The target is the cupin domain of WbuC, a bacterial metalloprotein. Its binding site combines one edge of a sheet with neighbouring loops, including a long stretch near the C-terminus.

Target sequence: MLRIDNQIVEKLYLEAKHSPRKRSHYLLHKSHQDKVQRLLIGFVRGSFVEPHCHELPHQWESFFILEGNLKLTILDENNNIKSTEIIGLGTSIFAVEIQPNEIHSLECLSERALLLEIKEGPFDPSFAKKLI

The starting design is a helical minibinder of 66 residues: MTKKYRELREELEKLSPEIVEIIDKMEKSPDYNPNKAEKLFSKLIKKYKDNPELVKVLRELLKFYD

Modelled complex:
Amino acid sequence: MLRIDNQIVEKLYLEAKHSPRKRSHYLLHKSHQDKVQRLLIGFVRGSFVEPHCHELPHQWESFFILEGNLKLTILDENNNIKSTEIIGLGTSIFAVEIQPNEIHSLECLSERALLLEIKEGPFDPSFAKKLI
Amino acid sequence: MTKKYRELREELEKLSPEIVEIIDKMEKSPDYNPNKAEKLFSKLIKKYKDNPELVKVLRELLKFYD
Repeated sequence: MLRIDNQIVEKLYLEAKHSPRKRSHYLLHKSHQDKVQRLLIGFVRGSFVEPHCHELPHQWESFFILEGNLKLTILDENNNIKSTEIIGLGTSIFAVEIQPNEIHSLECLSERALLLEIKEGPFDPSFAKKLI
Repeated sequence: MTKKYRELREELEKLSPEIVEIIDKMEKSPDYNPNKAEKLFSKLIKKYKDNPELVKVLRELLKFYD
């Protein structure tokens, strides 16, 4: 049994603080070939995941916000904002599921934020993101 | 594979096949993690800072290892 405890989470935040992109990943799956991929992402304030989508028809992503707040922006194919929401602690939105081809970006608004990401494997960098 | 990823990989192959080999080894490593990818790319960007075309390709390519 693996316990995801404060020691793991504090290490994630420390690594995020020293990361140029201000986030750090803790993988719960063992390989790119795992059918169910799960990871924790620790964010610090100002971390920005640029607009992108996942173009294969099975590439859904579930985001569960365990700590802090993220700004989630949904865009259309013309790069126009469809919606902007603050998700996570203190909001009514604890989780979202991003559909294939749904263009989204994330920004960390709180000092720290912790996200559990669940997605279907395998991981292949050549299909990881469609940048806008 | 996505069009942008393919274009970046093709451009990187032209600029430095040696760097492509380094990235391929990192990607296939049994202890792969996006954090390790970021560290590798940061080292490469620092090493080749006097080549802005290569740095631009590396910065864009890193987005796929997130």

All structures and binding effects here come from computation, not measurement. Each step mutates the best design so far, called the parent, and only an improved variant replaces it.

## Step 1: Positions 8, 32 and 34

Carrying leucine 8 to alanine, tyrosine 32 to methionine and proline 34 to leucine, the binder is predicted to bind more strongly than the starting design. Tyr32 lay against target His32 and Phe123, whereas Met32 makes a backbone-to-backbone hydrogen bond with that histidine. Leu34 gives up proline's backbone bond to target Arg21 but adds Phe123 to its packing against target His25 and Leu27, a surface that plausibly suits a larger hydrophobic side chain. Position 8 makes no lasting contact either way. All three mutations carry forward, with no way to divide the credit.

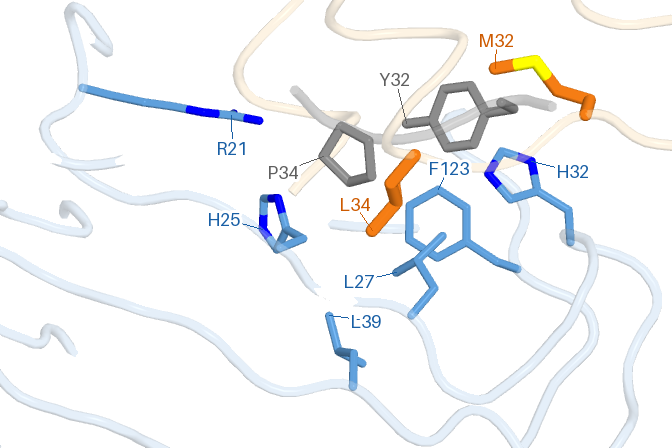
Proline 34 to leucine and tyrosine 32 to methionine near target His25, Leu27, His32 and Phe123, with old side chains gray, new ones orange and target residues blue. Each close-up shows one of several predicted models, with close polar atoms joined by dashes; the text follows the consensus of the predictions, so the two can differ.

## Step 2: Positions 35, 63 and 65

With asparagine 35 to glutamine, lysine 63 to arginine and tyrosine 65 to phenylalanine, the complex is expected to be far less stable. In the parent, Asn35 bonds to the backbone of target His25, Lys63 pairs with target Glu50, and Tyr65 rests on target Pro125. Conservative as the changes look, the variant has no reliable binding pose.

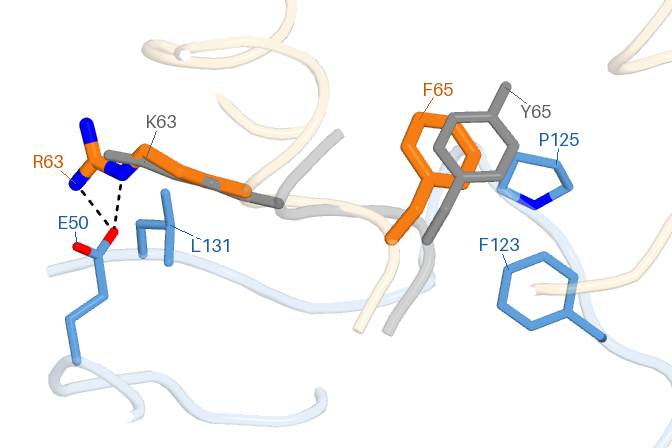
Lysine 63 to arginine and tyrosine 65 to phenylalanine near target Glu50 and Pro125.

## Step 3: Positions 4, 32 and 34

The predicted effect on affinity of lysine 4 to aspartate, methionine 32 to tryptophan and leucine 34 to isoleucine is detrimental. Trp32 adds packing against target His32, Phe123 and Pro125, and Ile34 keeps leucine's partners. However, Asp4 loses lysine's contact with target Leu131, and binder Met1 and Thr2 release target Ser126, which may outweigh the gains.

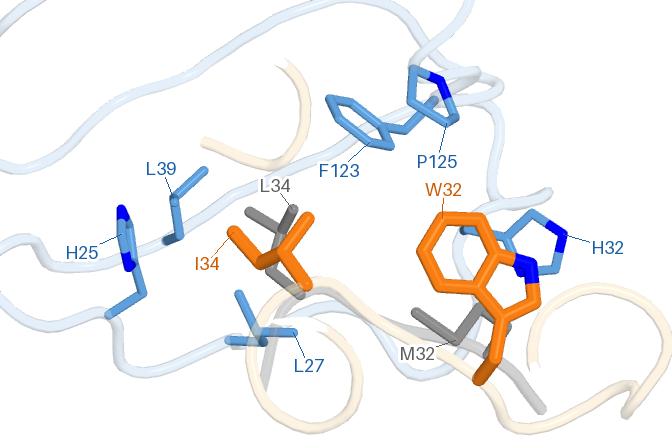
Leucine 34 to isoleucine and methionine 32 to tryptophan near target Leu27, His32 and Phe123.

## Step 4: Positions 38, 63 and 65

Under glutamate 38 to arginine, lysine 63 to leucine and tyrosine 65 to leucine, modelled binding is much worse, and no dependable pose emerges. The mutations remove the charges that paired with target Arg21 and Glu50, along with the ring on target Pro125. Binder Arg38 may also repel target Arg21.

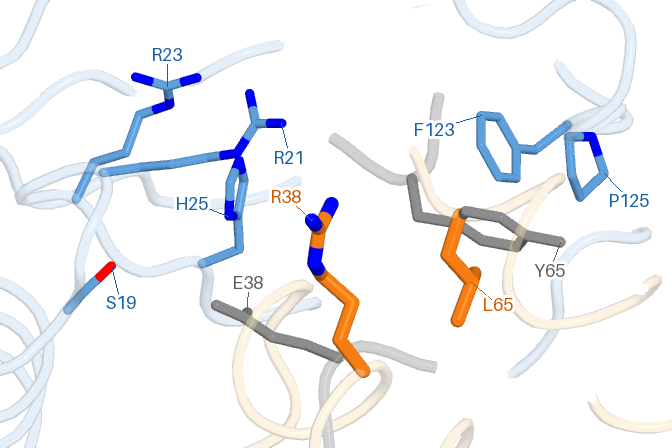
Glutamate 38 to arginine and tyrosine 65 to leucine near target Arg21 and Pro125.

## Step 5: Position 4

In our computational screen, lysine 4 to asparagine is predicted to weaken binding greatly. Lys4 leaned on target Leu131, which the shorter asparagine does not hold. Binder Lys3 gains a backbone bond to that leucine, but Met1 and Thr2 lose their hold on the target's Ser126 to Lys129 stretch, apparently a poor trade in this parent.

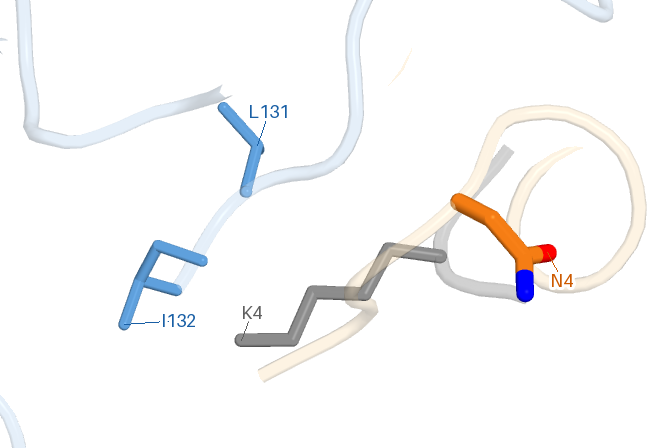
Lysine 4 to asparagine beside target Leu131 and Ile132.

## Step 6: Positions 1, 32 and 33

Carrying methionine 1 to tyrosine, methionine 32 to asparagine and asparagine 33 to glutamine, the binder has a far weaker predicted interaction than its parent. Met1 touched target Ser126, while Met32 and Asn33 bonded to the target backbone at His32 and Lys30. The variant cannot be placed with confidence, so the cause stays unclear.

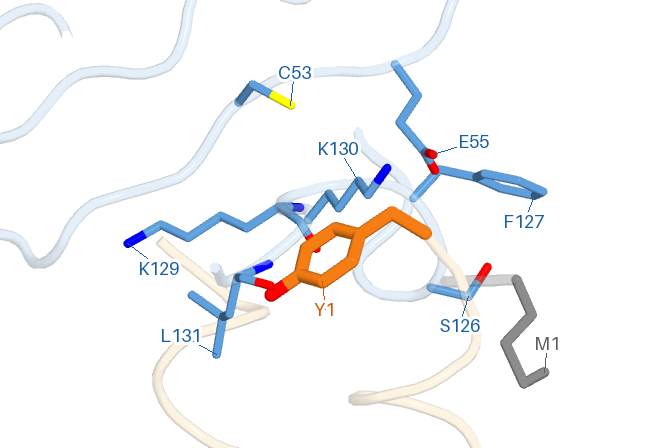
Methionine 1 to tyrosine near target Ser126 and Phe127, with the variant laid onto the parent's pose.

## Step 7: Positions 4 and 27

If the binder acquires lysine 4 to asparagine and glutamate 27 to lysine, the complex is expected to be more stable. Glu27 simply rested on target Pro125. Lys27 keeps that contact and adds a salt bridge to target Asp124 and a hydrogen bond to target Ser126. Asn4 only grazes target Lys129, the N-terminal contacts shift as in step 5, and binder Arg6 now engages target Glu55 and Ser126.

Since Asn4 alone fared badly in the same parent, the gain points to Lys27, probably because it offers a positive charge to an acidic neighbour. Both mutations carry forward.

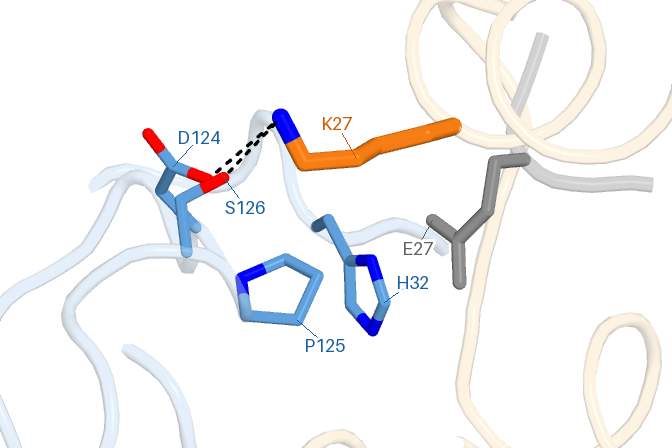
Glutamate 27 to lysine beside target Asp124, Pro125 and Ser126.

## Step 8: Position 35

The computed effect of asparagine 35 to serine on affinity is strongly detrimental. Asn35 sat against target Leu27, and serine seems too short to do so. Binder Leu34 also leaves that leucine, while Met32 and Asn33 lose their bonds to the target backbone, suggesting that Asn35 steadies the whole segment.

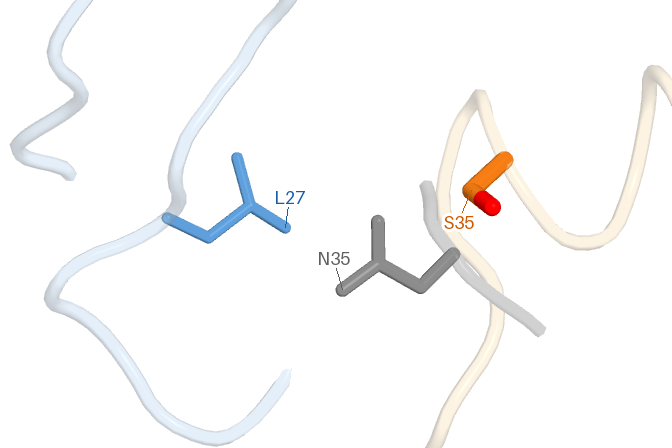
Asparagine 35 to serine beside target Leu27.

## Step 9: Positions 3, 27 and 38

Under lysine 3 to arginine, lysine 27 to aspartate and glutamate 38 to serine, predicted binding is far worse, with no trustworthy pose. Lys3 held target Leu131 through its backbone, and Glu38 only brushed target Arg21 and His25. Replacing the Lys27 salt bridge with a like charge beside target Asp124 is a plausible cause, though it is not tested alone.

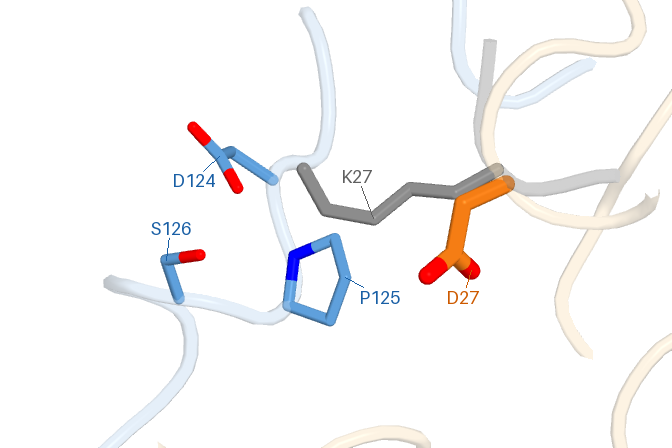
Lysine 27 to aspartate near target Asp124, Pro125 and Ser126.

## Step 10: Positions 3, 6 and 65

Together, lysine 3 to tyrosine, arginine 6 to isoleucine and tyrosine 65 to methionine are predicted to weaken binding sharply, leaving the pose uncertain. Isoleucine cannot reproduce Arg6's salt bridge with target Glu55, and methionine lacks the ring that Tyr65 laid against target His32 and Pro125. Either loss could matter.

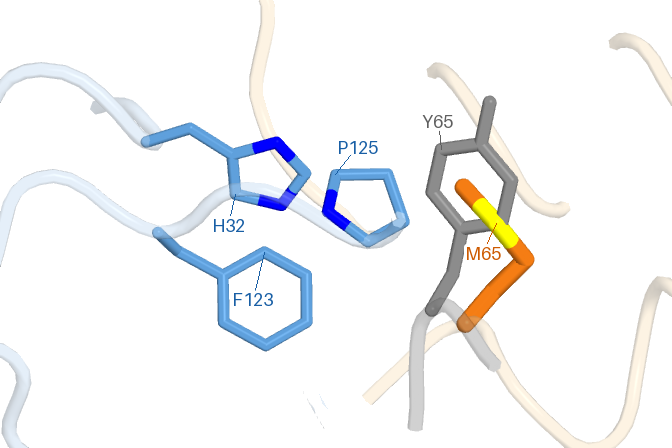
Tyrosine 65 to methionine near target His32, Phe123 and Pro125, with the variant laid onto the parent's pose.

## Step 11: Positions 34 and 63

With leucine 34 to proline and lysine 63 to glycine, the modelled interaction is much weaker than the parent's. Pro34 regains its backbone bond to target Arg21 but leaves target Leu27, and the preceding binder loop loses hydrogen bonds along target Lys30 to His32. Gly63 makes a backbone bond to target Lys129, which lysine had only skimmed, but this evidently does not compensate.

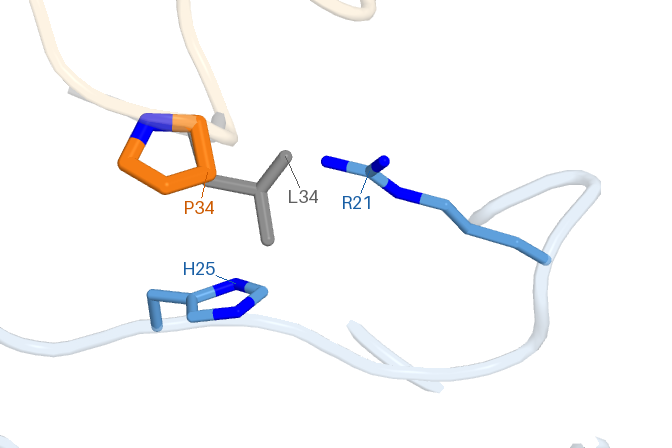
Leucine 34 to proline near target Arg21 and His25, with the parent laid onto the new pose.

## Step 12: Position 66

Given aspartate 66 to glutamate, the complex is expected to be about as stable as before. Glu66 keeps the salt bridges to target Arg21 and Arg23 while losing a backbone bond to target Lys129. Charge seems to matter more than length here, and the parent retains Asp66.

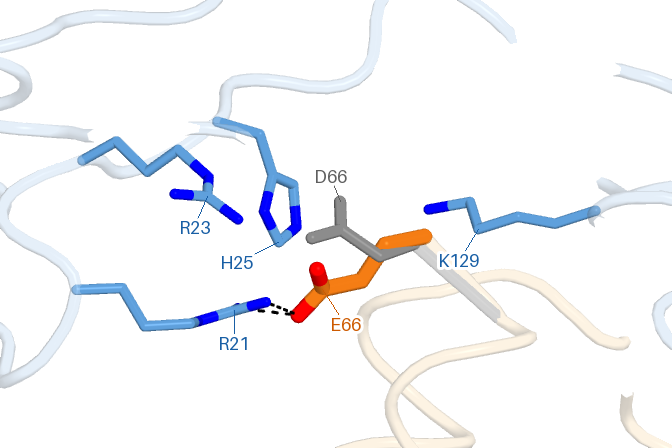
Aspartate 66 to glutamate near target Arg21, Arg23 and Lys129.

## Step 13: Positions 5, 33 and 64

The expected effect on affinity of tyrosine 5 to leucine, asparagine 33 to leucine and phenylalanine 64 to tyrosine is severely detrimental. Tyr5 covered target Pro125 and Ser126, Asn33 bonded to the backbone of target Lys30, and Phe64 lay against target Lys129 and Leu131. Leucine offers neither a ring nor a polar side chain, but without a credible pose no single mutation can be blamed.

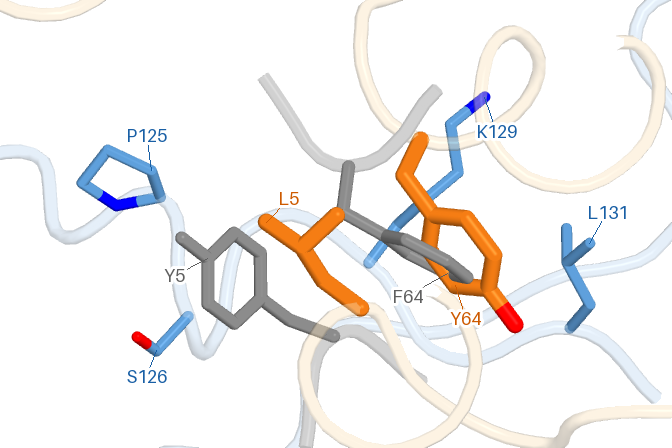
Phenylalanine 64 to tyrosine and tyrosine 5 to leucine near target Pro125, Ser126, Lys129 and Leu131.

## Step 14: Position 34

Under leucine 34 to proline alone, computed binding is worse. Proline again trades packing on target Leu27 for a backbone bond to target Arg21, and the adjoining binder loop loses bonds to target Lys30 and Ser31. The penalty is smaller than in step 11, suggesting that Gly63 added its own cost, perhaps by loosening its helix.

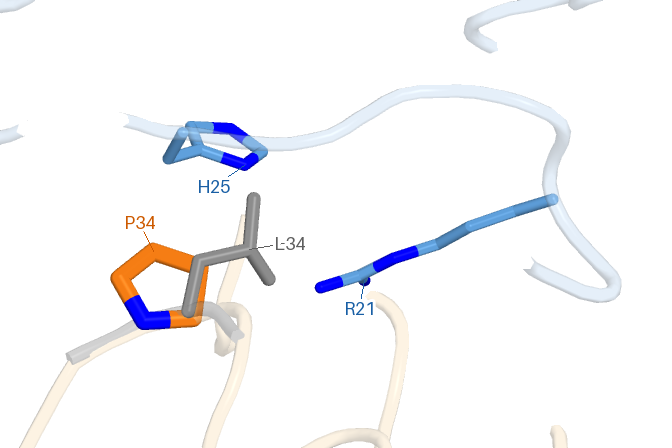
Leucine 34 to proline beside target Arg21 and His25, with the parent laid onto the new pose.

## Step 15: Positions 6 and 64

Our screen predicts that arginine 6 to histidine with phenylalanine 64 to glycine greatly weakens binding, and it finds no convincing pose. Histidine is shorter than arginine and mostly neutral, so probably a poor partner for target Glu55. Glycine removes the ring that met target Lys129 and Leu131.

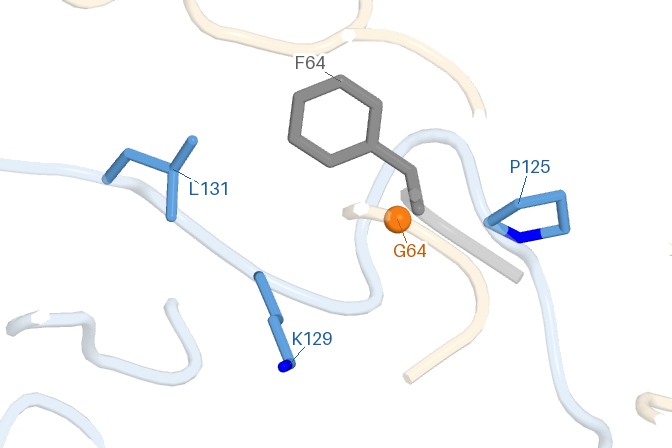
Phenylalanine 64 to glycine near target Pro125, Lys129 and Leu131.

## Step 16: Position 2

Carrying threonine 2 to isoleucine, the binder is predicted to hold the target more strongly than its parent does. Both residues make only glancing contact with target Leu131, so the contacts do not explain the gain. Ile2 carries forward.

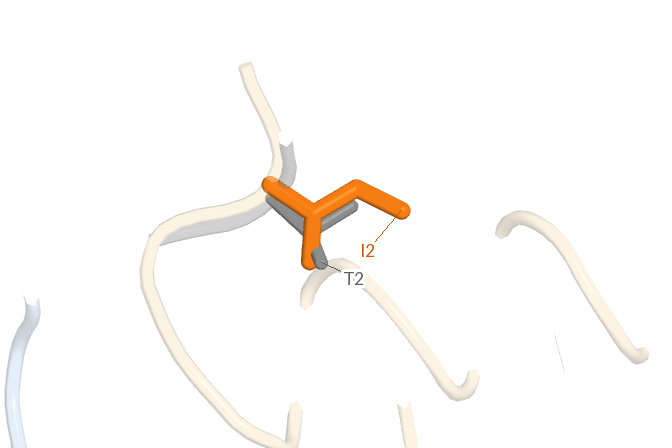
Threonine 2 to isoleucine, with no target residue close enough to draw.

## Step 17: Positions 38 and 65

If the binder acquires glutamate 38 to leucine and tyrosine 65 to phenylalanine, the complex is expected to be less stable. Leu38 loses glutamate's faint contact with target Arg21 and His25. Phe65 stays on target Pro125 but leaves target His32, and binder Asp66 loses its salt bridge to target Arg23. The missing hydroxyl, the missing charge or both may be responsible, and neither mutation is kept.

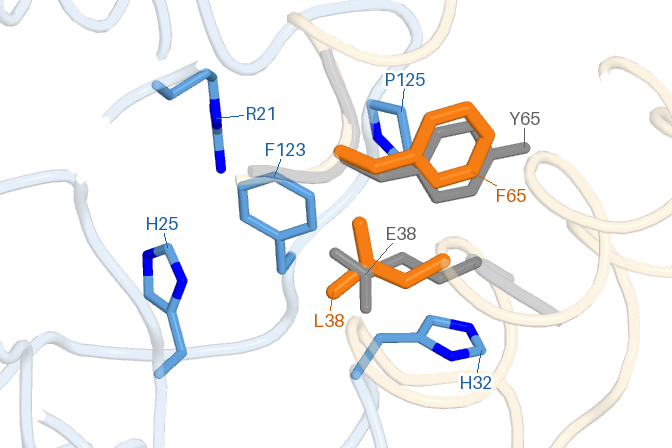
Tyrosine 65 to phenylalanine and glutamate 38 to leucine near target Arg21, His25, His32 and Pro125.

## What this target wants

The best design comes from step 16 and is predicted to bind far better than the start. It carries Ile2, Asn4, Ala8, Lys27, Met32 and Leu34.

Final sequence: MIKNYREAREELEKLSPEIVEIIDKMKKSPDMNLNKAEKLFSKLIKKYKDNPELVKVLRELLKFYD

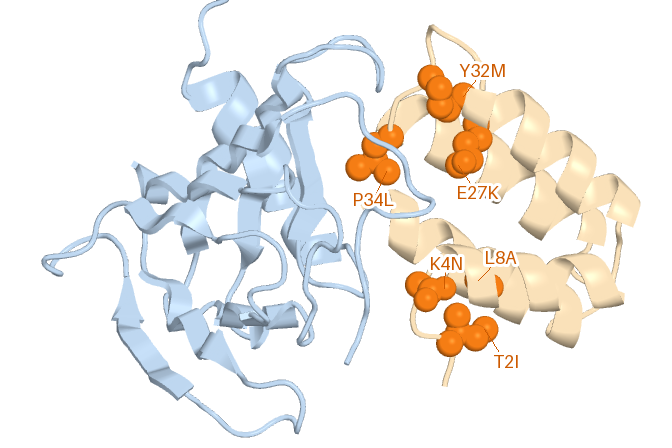
The final complex, with the target pale blue, the binder pale orange and side chains that differ from the start as orange spheres.

The predictions favor matched charges: binder Lys27 at target Asp124, binder Arg6 at target Glu55, and either acidic residue at position 66 facing target Arg21 and Arg23. They also favor keeping the binder's aromatic Tyr5 and Tyr65 on target Pro125, and Phe64 against target Lys129 and Leu131, although these rings and Arg6 were changed only in combinations.

At the target's His25 and Leu27, the preferred binder residues are a hydrophobic Leu34 and the amide of Asn35. These appear to position the preceding loop for hydrogen bonds along target Lys30 to His32. Isoleucine is favored over threonine at binder position 2, for reasons that remain unclear.

The predictions argue against proline at 34, serine at 35, an acid at 27 and probably glycine in the last helix. They also caution against asparagine at 4 unless Lys27 accompanies it.